User: What surface of this oomycete dynein light chain does the binder cover?

Target: DEVSAIVQDAVLSVLEGNVYDNAKANDWVNMVTNACTEDLRRLCPNFKYIVTCYVRQRKGAGLEVSSGAYWDEKSDGSCTVSWENATIAAVLYVYGLAI

Starting binder: SDEEVEELLELLEEFEELHEDFASDPGNFKENFEDFAEKAQEMAEKIEEVNEELDDDEFNISIKVPIVLP

Advisor: A strand of the binder pairs with the target's strand from Tyr49 to Gln57, beside the target helix running from Ala25 to Arg41. Two binder helices cover the neighboring sheet, around target Ile50, Thr52, Tyr54 and Tyr95. All structures and outcomes here are predicted by models, with no experimental test behind them.

User: Each step alters the best binder so far, the parent. What does Ile63Val do? This strand residue rests on target Tyr54.

Advisor: Predicted binding is about the same, so the parent stays. Valine still reaches Tyr54, suggesting that isoleucine's extra carbon adds little.

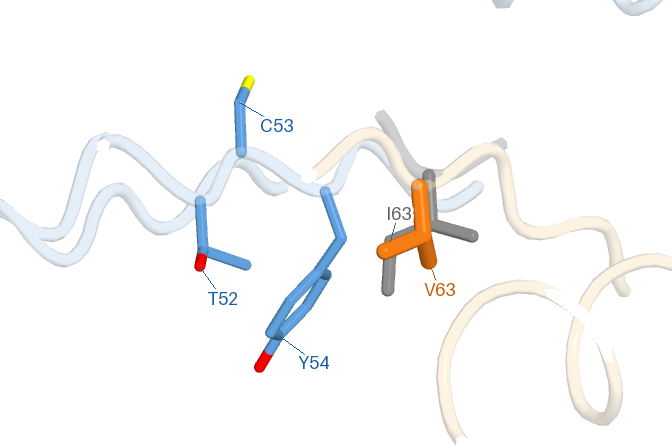
Ile63Val near target Thr52, Cys53 and Tyr54, with the old side chain gray, the new one orange and target residues blue. Each close-up shows one of several predicted models, with close polar atoms joined by dashes; the discussion ignores those that don't recur across predictions.

User: And Phe22Leu, in the first helix, where the ring lies against target Tyr95?

Advisor: It is predicted to diminish binding and is dropped. Leucine still touches Tyr95, but a flat aromatic ring probably fits the tyrosine better.

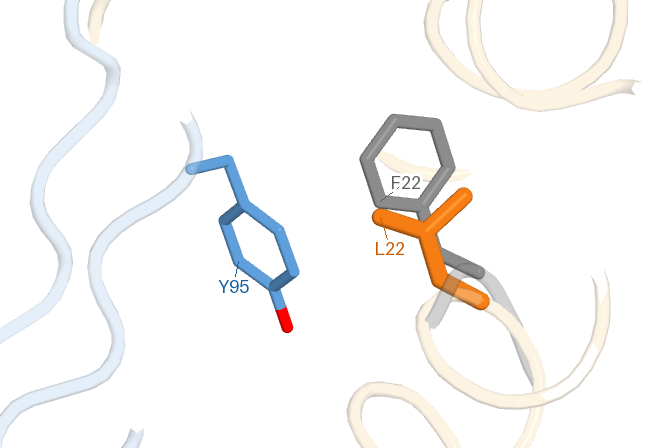
Phe22Leu beside target Tyr95.

User: What about Ile61Val? That strand residue contacts target Tyr54 and Arg56.

Advisor: It ranks level with the parent and is not kept. Valine retains both partners, so the smaller branched side chain seems sufficient.

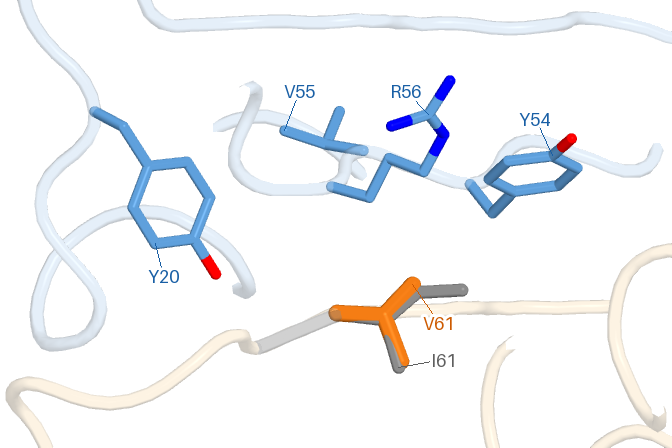
Ile61Val with target Tyr20, Tyr54, Val55 and Arg56.

User: Next is Leu12Trp + Ser62Leu. Leu12, in the first helix, touches target Tyr54. Ser62, on the strand, touches target Ala25 and hydrogen-bonds to the backbones of Asn26 and Val55.

Advisor: The pair is predicted to bind more weakly and is discarded. Trp12 extends to target Arg56, while Leu62 gains contact with target Val29 but loses the bond to Asn26. Either larger side chain might crowd the site, and this step cannot separate them.

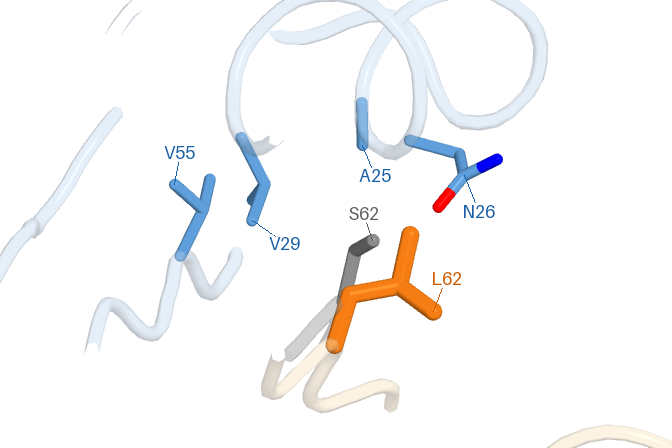
Ser62Leu among target Ala25, Asn26, Val29 and Val55.

User: How does Glu58Asp fare? This loop residue only grazes target Gln57 and Lys59.

Advisor: Predicted affinity hardly moves, and the parent stands. Asp58 forms a salt bridge with target Lys59, but neighboring binder residues lose hydrogen bonds, which may offset it.

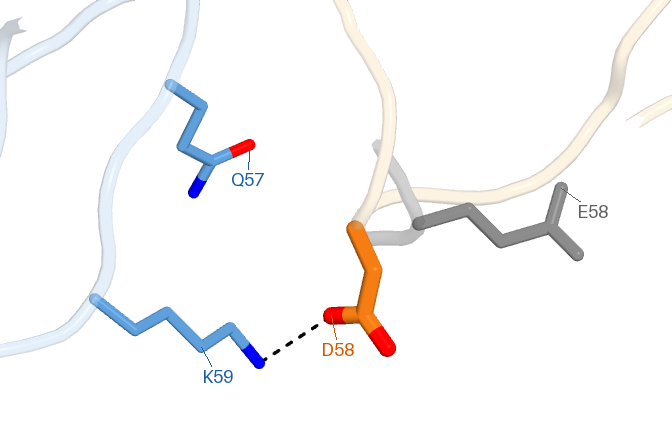
Glu58Asp near target Gln57 and Lys59.

User: In the same loop, what of Asp57Arg + Phe59Trp? Asp57 has a backbone hydrogen bond to target Lys59, and Phe59 leans on target Arg56.

Advisor: The computed effect is neutral, so neither is kept. Arg57 makes a backbone hydrogen bond with target Asn22 instead, and Trp59 stays on Arg56. The loop appears to accept both reversed charge and extra bulk.

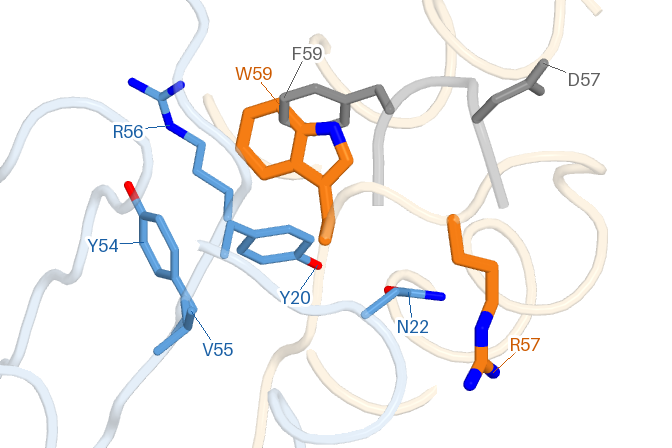
Phe59Trp and Asp57Arg, with the old binder overlaid on the new pose, near target Tyr20, Asn22, Tyr54 and Arg56.

User: And Phe59Ile + Pro70Ala? Phe59 has that Arg56 contact, and the terminal Pro70 brushes target Phe47, Lys48 and Ile99.

Advisor: The pair ranks alongside the parent, which stays. Ile59 has no lasting hold on the target, while Ala70 meets target Pro45 and pairs its backbone with Phe47. The loss and gain may cancel, or both may be minor.

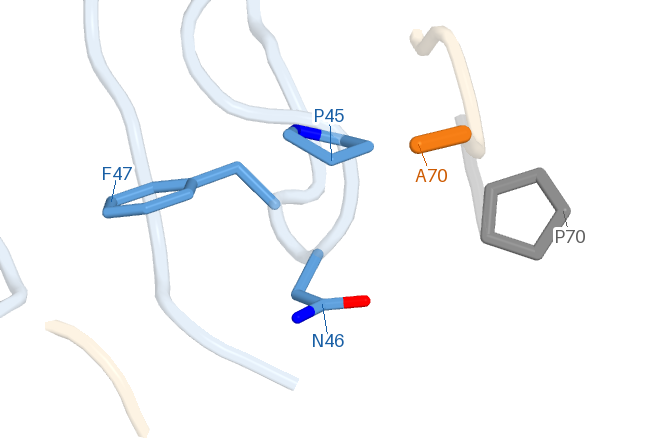
Pro70Ala, with the old binder superimposed on the new pose, beside target Pro45, Asn46 and Phe47.

User: What does Ser62Ala do, given the serine's hydrogen bond to target Asn26?

Advisor: Predicted binding is essentially unchanged, and the swap is set aside. Alanine touches target Ala25 and Asn26 and preserves the backbone pairing with Val55, so the hydroxyl looks dispensable.

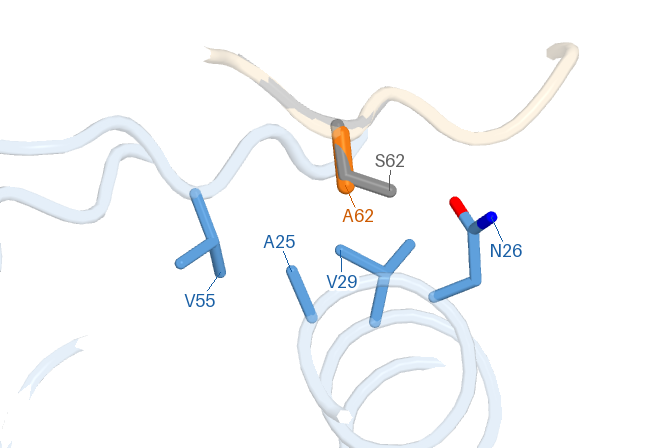
Ser62Ala with target Ala25, Asn26, Val29 and Val55.

User: What about Asn51Lys, in the second helix? The asparagine makes no consistent contact with the target.

Advisor: It is predicted to boost binding and becomes the parent. Lys51 only skims target Asn22. Elsewhere, binder His19 shifts its side-chain hydrogen bond from target Tyr95 to Thr52, and binder Asn60 gains one to target Gln57. The same His19 shift accompanies the neutral Ile63Val, so the contacts offer no clear explanation.

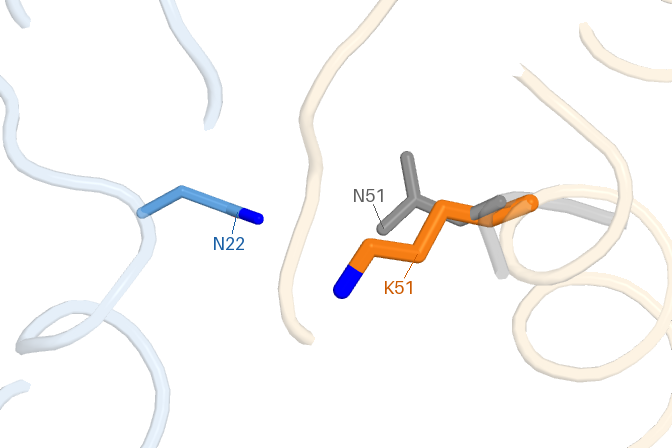
Asn51Lys near target Asn22.

User: On that parent, how about Leu12Trp + Leu69Trp? Leu12 sits on target Tyr54. Leu69, in the tail, touches target Lys48 and has a backbone hydrogen bond to Arg41.

Advisor: Predicted affinity decreases, and the pair is dropped. Trp12 again spreads onto target Arg56, while Trp69 keeps Lys48 but loses the Arg41 bond. Trp12 appears in both weaker pairs, making its bulk a suspect, though it is never tried alone.

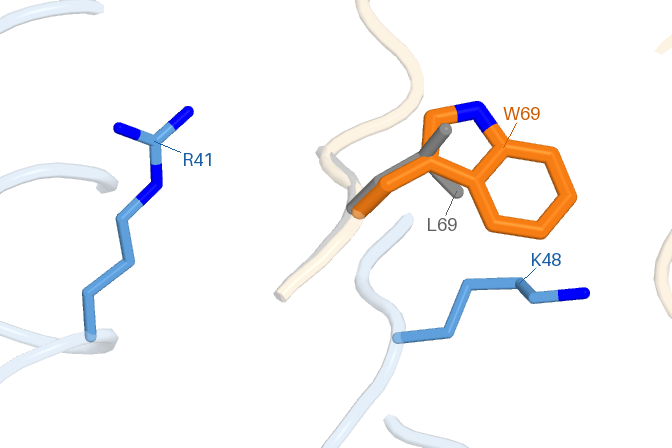
Leu69Trp beside target Arg41 and Lys48.

User: And Pro70Asn? In this parent, the proline rests against target Ile99.

Advisor: It makes no appreciable difference to the ranking, so the parent stays. Asn70 touches target Pro45 instead, apparently trading one peripheral contact for another.

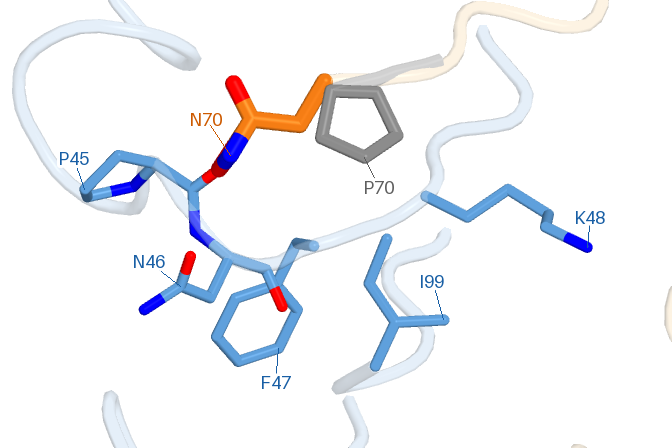
Pro70Asn with target Pro45, Phe47, Lys48 and Ile99.

User: What happens with Lys30Leu + Lys64Ala? Lys30, in the second helix, grazes target Leu97. Lys64, on the strand, lies along target Val29, hydrogen-bonds to Asn30 and pairs its backbone with Cys53.

Advisor: The combination is computed to be unfavorable and is discarded. Leu30 remains marginal, while Ala64 keeps only the backbone pairing. Binder Pro66 also loses its pairing with target Val51. Losing lysine's reach to the target helix is a plausible cause, although the swaps are not separated.

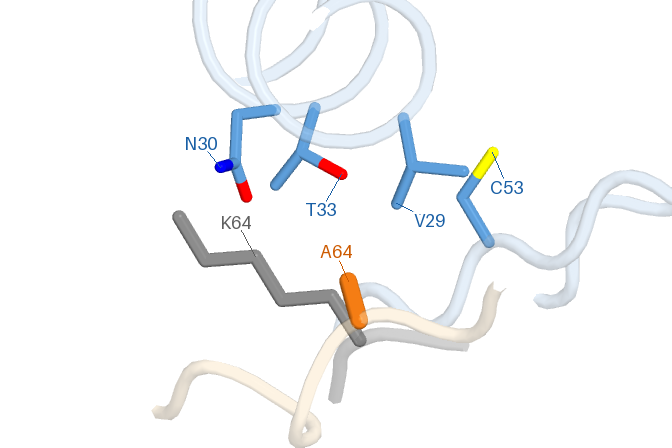
Lys64Ala with target Val29, Asn30, Thr33 and Cys53.

User: How about Phe33Tyr + Lys64Arg? Phe33, in the second helix, nestles among target Lys48, Tyr49, Ile50, Tyr95 and Leu97, and Lys64 has the contacts just described.

Advisor: This ranks worse, so the parent stands. Arg64 reproduces the lysine's contacts. Tyr33 hydrogen-bonds to target Lys48 but leaves Tyr49 and Tyr95, and binder Phe36 and Ala37 come away from target Ile50. The added hydroxyl may disturb this hydrophobic cluster, but arginine cannot be cleared.

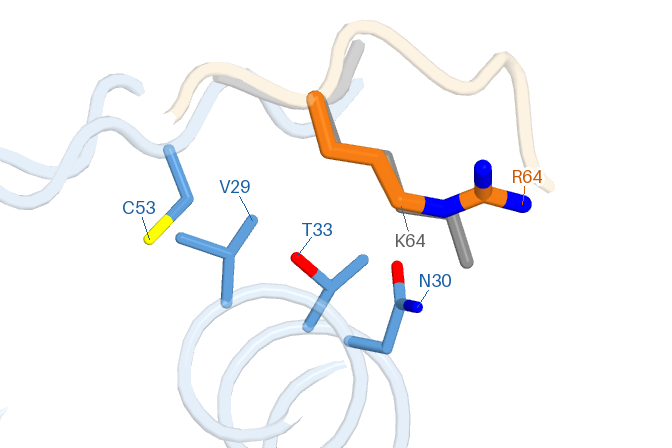
Lys64Arg with target Val29, Asn30, Thr33 and Cys53.

User: And Phe36Tyr, a helical turn further along, where the ring contacts target Ile50 and Tyr95?

Advisor: It is predicted to bind more weakly and is not kept. Tyr36 hydrogen-bonds to target Thr52 but gives up both original contacts, and binder His19 loses its own bond to Thr52. The hydroxyl probably costs more in nonpolar packing than its bond returns.

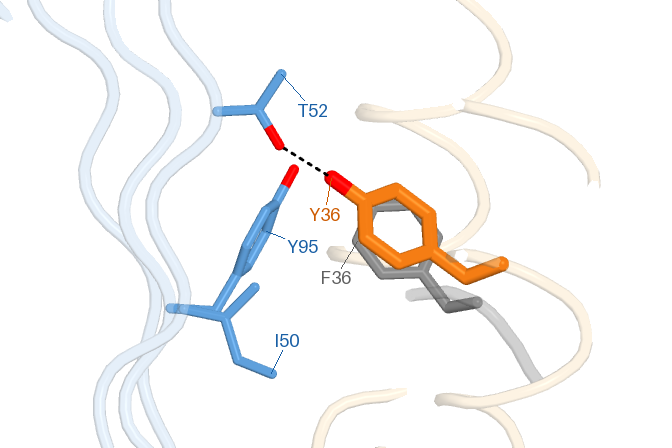
Phe36Tyr among target Ile50, Thr52 and Tyr95.

User: What of Pro66Gln + Pro70Asn? Pro66, on the strand, touches target Thr33 and pairs its backbone with Val51, while Pro70 rests on target Ile99.

Advisor: Predicted affinity increases, and this becomes the parent. Gln66 keeps the pairing and hydrogen-bonds to Thr33, Asn34 and Thr37 on the target helix, while Asn70 makes only glancing contact. Since Pro70Asn alone is neutral, glutamine likely supplies the gain. Its amide can donate and accept hydrogen bonds, which proline's ring cannot.

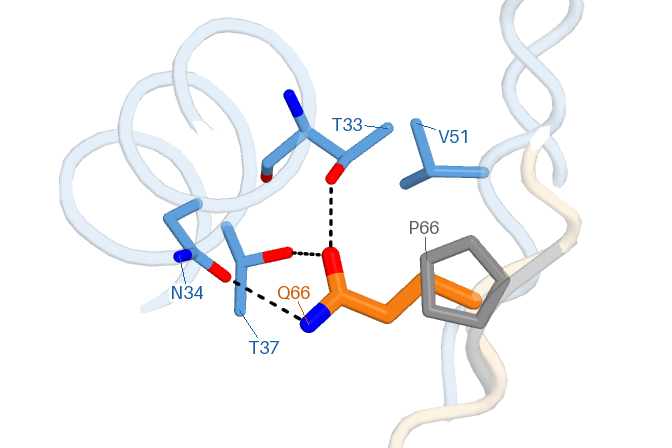
Pro66Gln with target Thr33, Asn34, Thr37 and Val51.

User: What does His19Met + Ser62Ile do? His19, in the first helix, contacts target Thr52, Tyr93 and Tyr95, with its ring hydrogen-bonded to Thr52. Ser62 now touches target Ala25 and Val29.

Advisor: Predicted binding holds steady, and neither is adopted. Met19 keeps the same neighbors without the Thr52 bond, and Ile62 adds contact with target Asn26. Filling the space may matter more than polarity at position 19. Position 62 apparently can take some bulk, which adds to the suspicion of Trp12 earlier.

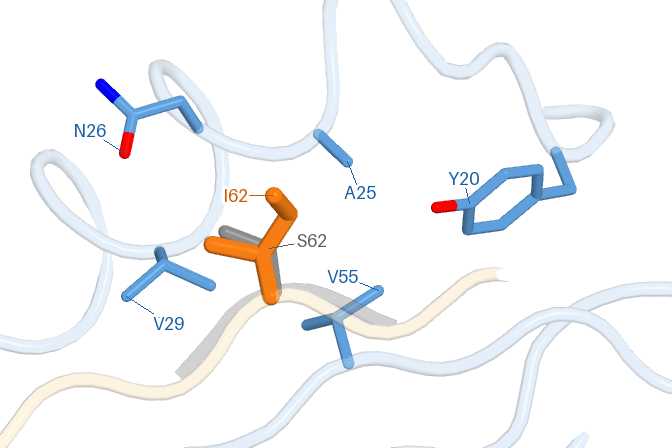
Ser62Ile near target Ala25, Asn26, Val29 and Val55.

User: And Lys30Arg, where the lysine just brushes target Leu97?

Advisor: It ranks even with the parent, which stays. Arg30 lies against Leu97, forms a salt bridge with target Asp76 and hydrogen-bonds to the backbone of Ala98. These polar contacts at the rim may be worth little in competition with water.

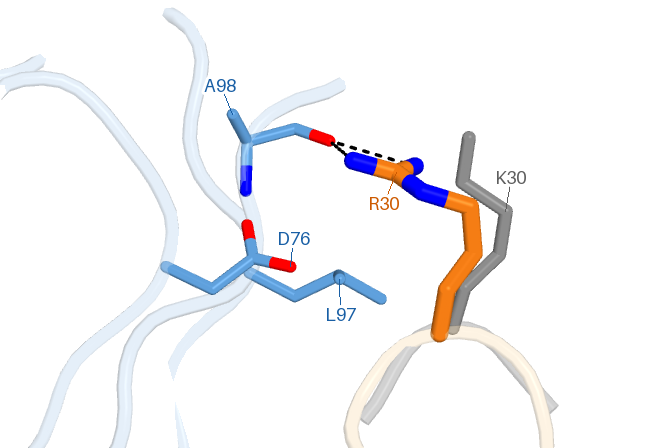
Lys30Arg with target Asp76, Leu97 and Ala98.

User: What about Lys30Arg + Gln66Arg? Lys30 grazes target Leu97, and Gln66 hydrogen-bonds to target Thr33, Asn34 and Thr37.

Advisor: Predicted affinity stays much the same, so the parent is retained. Arg30 reaches Leu97 and Ala98, this time without the salt bridge. Arg66 lies along the same helix residues as glutamine and hydrogen-bonds to Asn34, suggesting that another long polar side chain can serve there.

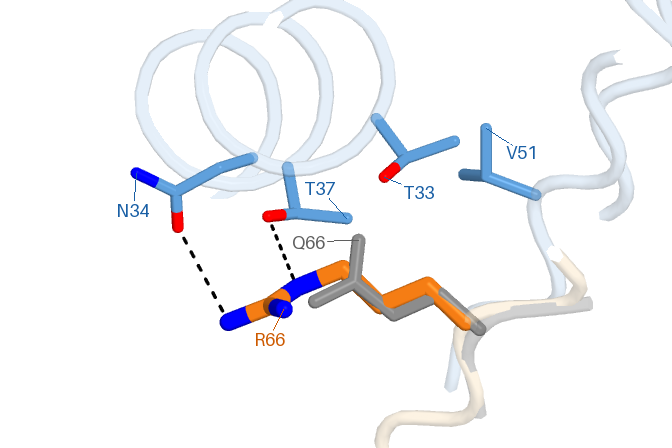
Gln66Arg with target Thr33, Asn34, Thr37 and Val51.

User: Which design comes out best overall?

Advisor: The one carrying Asn51Lys + Pro66Gln + Pro70Asn. It ranks far better than the start, and its interface is predicted with confidence.

Final binder: SDEEVEELLELLEEFEELHEDFASDPGNFKENFEDFAEKAQEMAEKIEEVKEELDDDEFNISIKVQIVLN

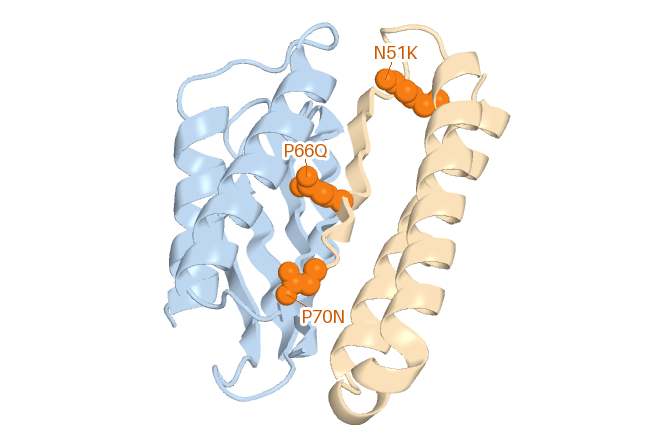
The whole final complex, with the target pale blue, the binder pale orange and side chains that differ from the start as orange spheres.

User: So what does this target want from a binder?

Advisor: The predictions favor a strand whose backbone pairs with the target at binder positions 60, 62, 64, 66 and 68. Facing the target helix, they favor a long polar side chain at 66, glutamine or arginine, and support keeping Lys64. Isoleucine or valine suffices at 61 or 63, against target Tyr54, and position 62 is permissive.

On the binder's helices, they favor phenylalanines at 22, 33 and 36 over the patch around target Ile50 and Tyr95, with histidine or possibly methionine at 19. Lysine is preferred to asparagine at 51, for reasons that remain unclear.

They argue against leucine at 22 and tyrosine at 36. Tryptophan at 12 or 69, tyrosine at 33 and replacing Lys64 also look risky, though that evidence comes only from paired swaps. Extra salt bridges at the rim bring no predicted gain, and a new hydrogen bond appears most useful when it leaves the hydrophobic packing and strand pairing intact.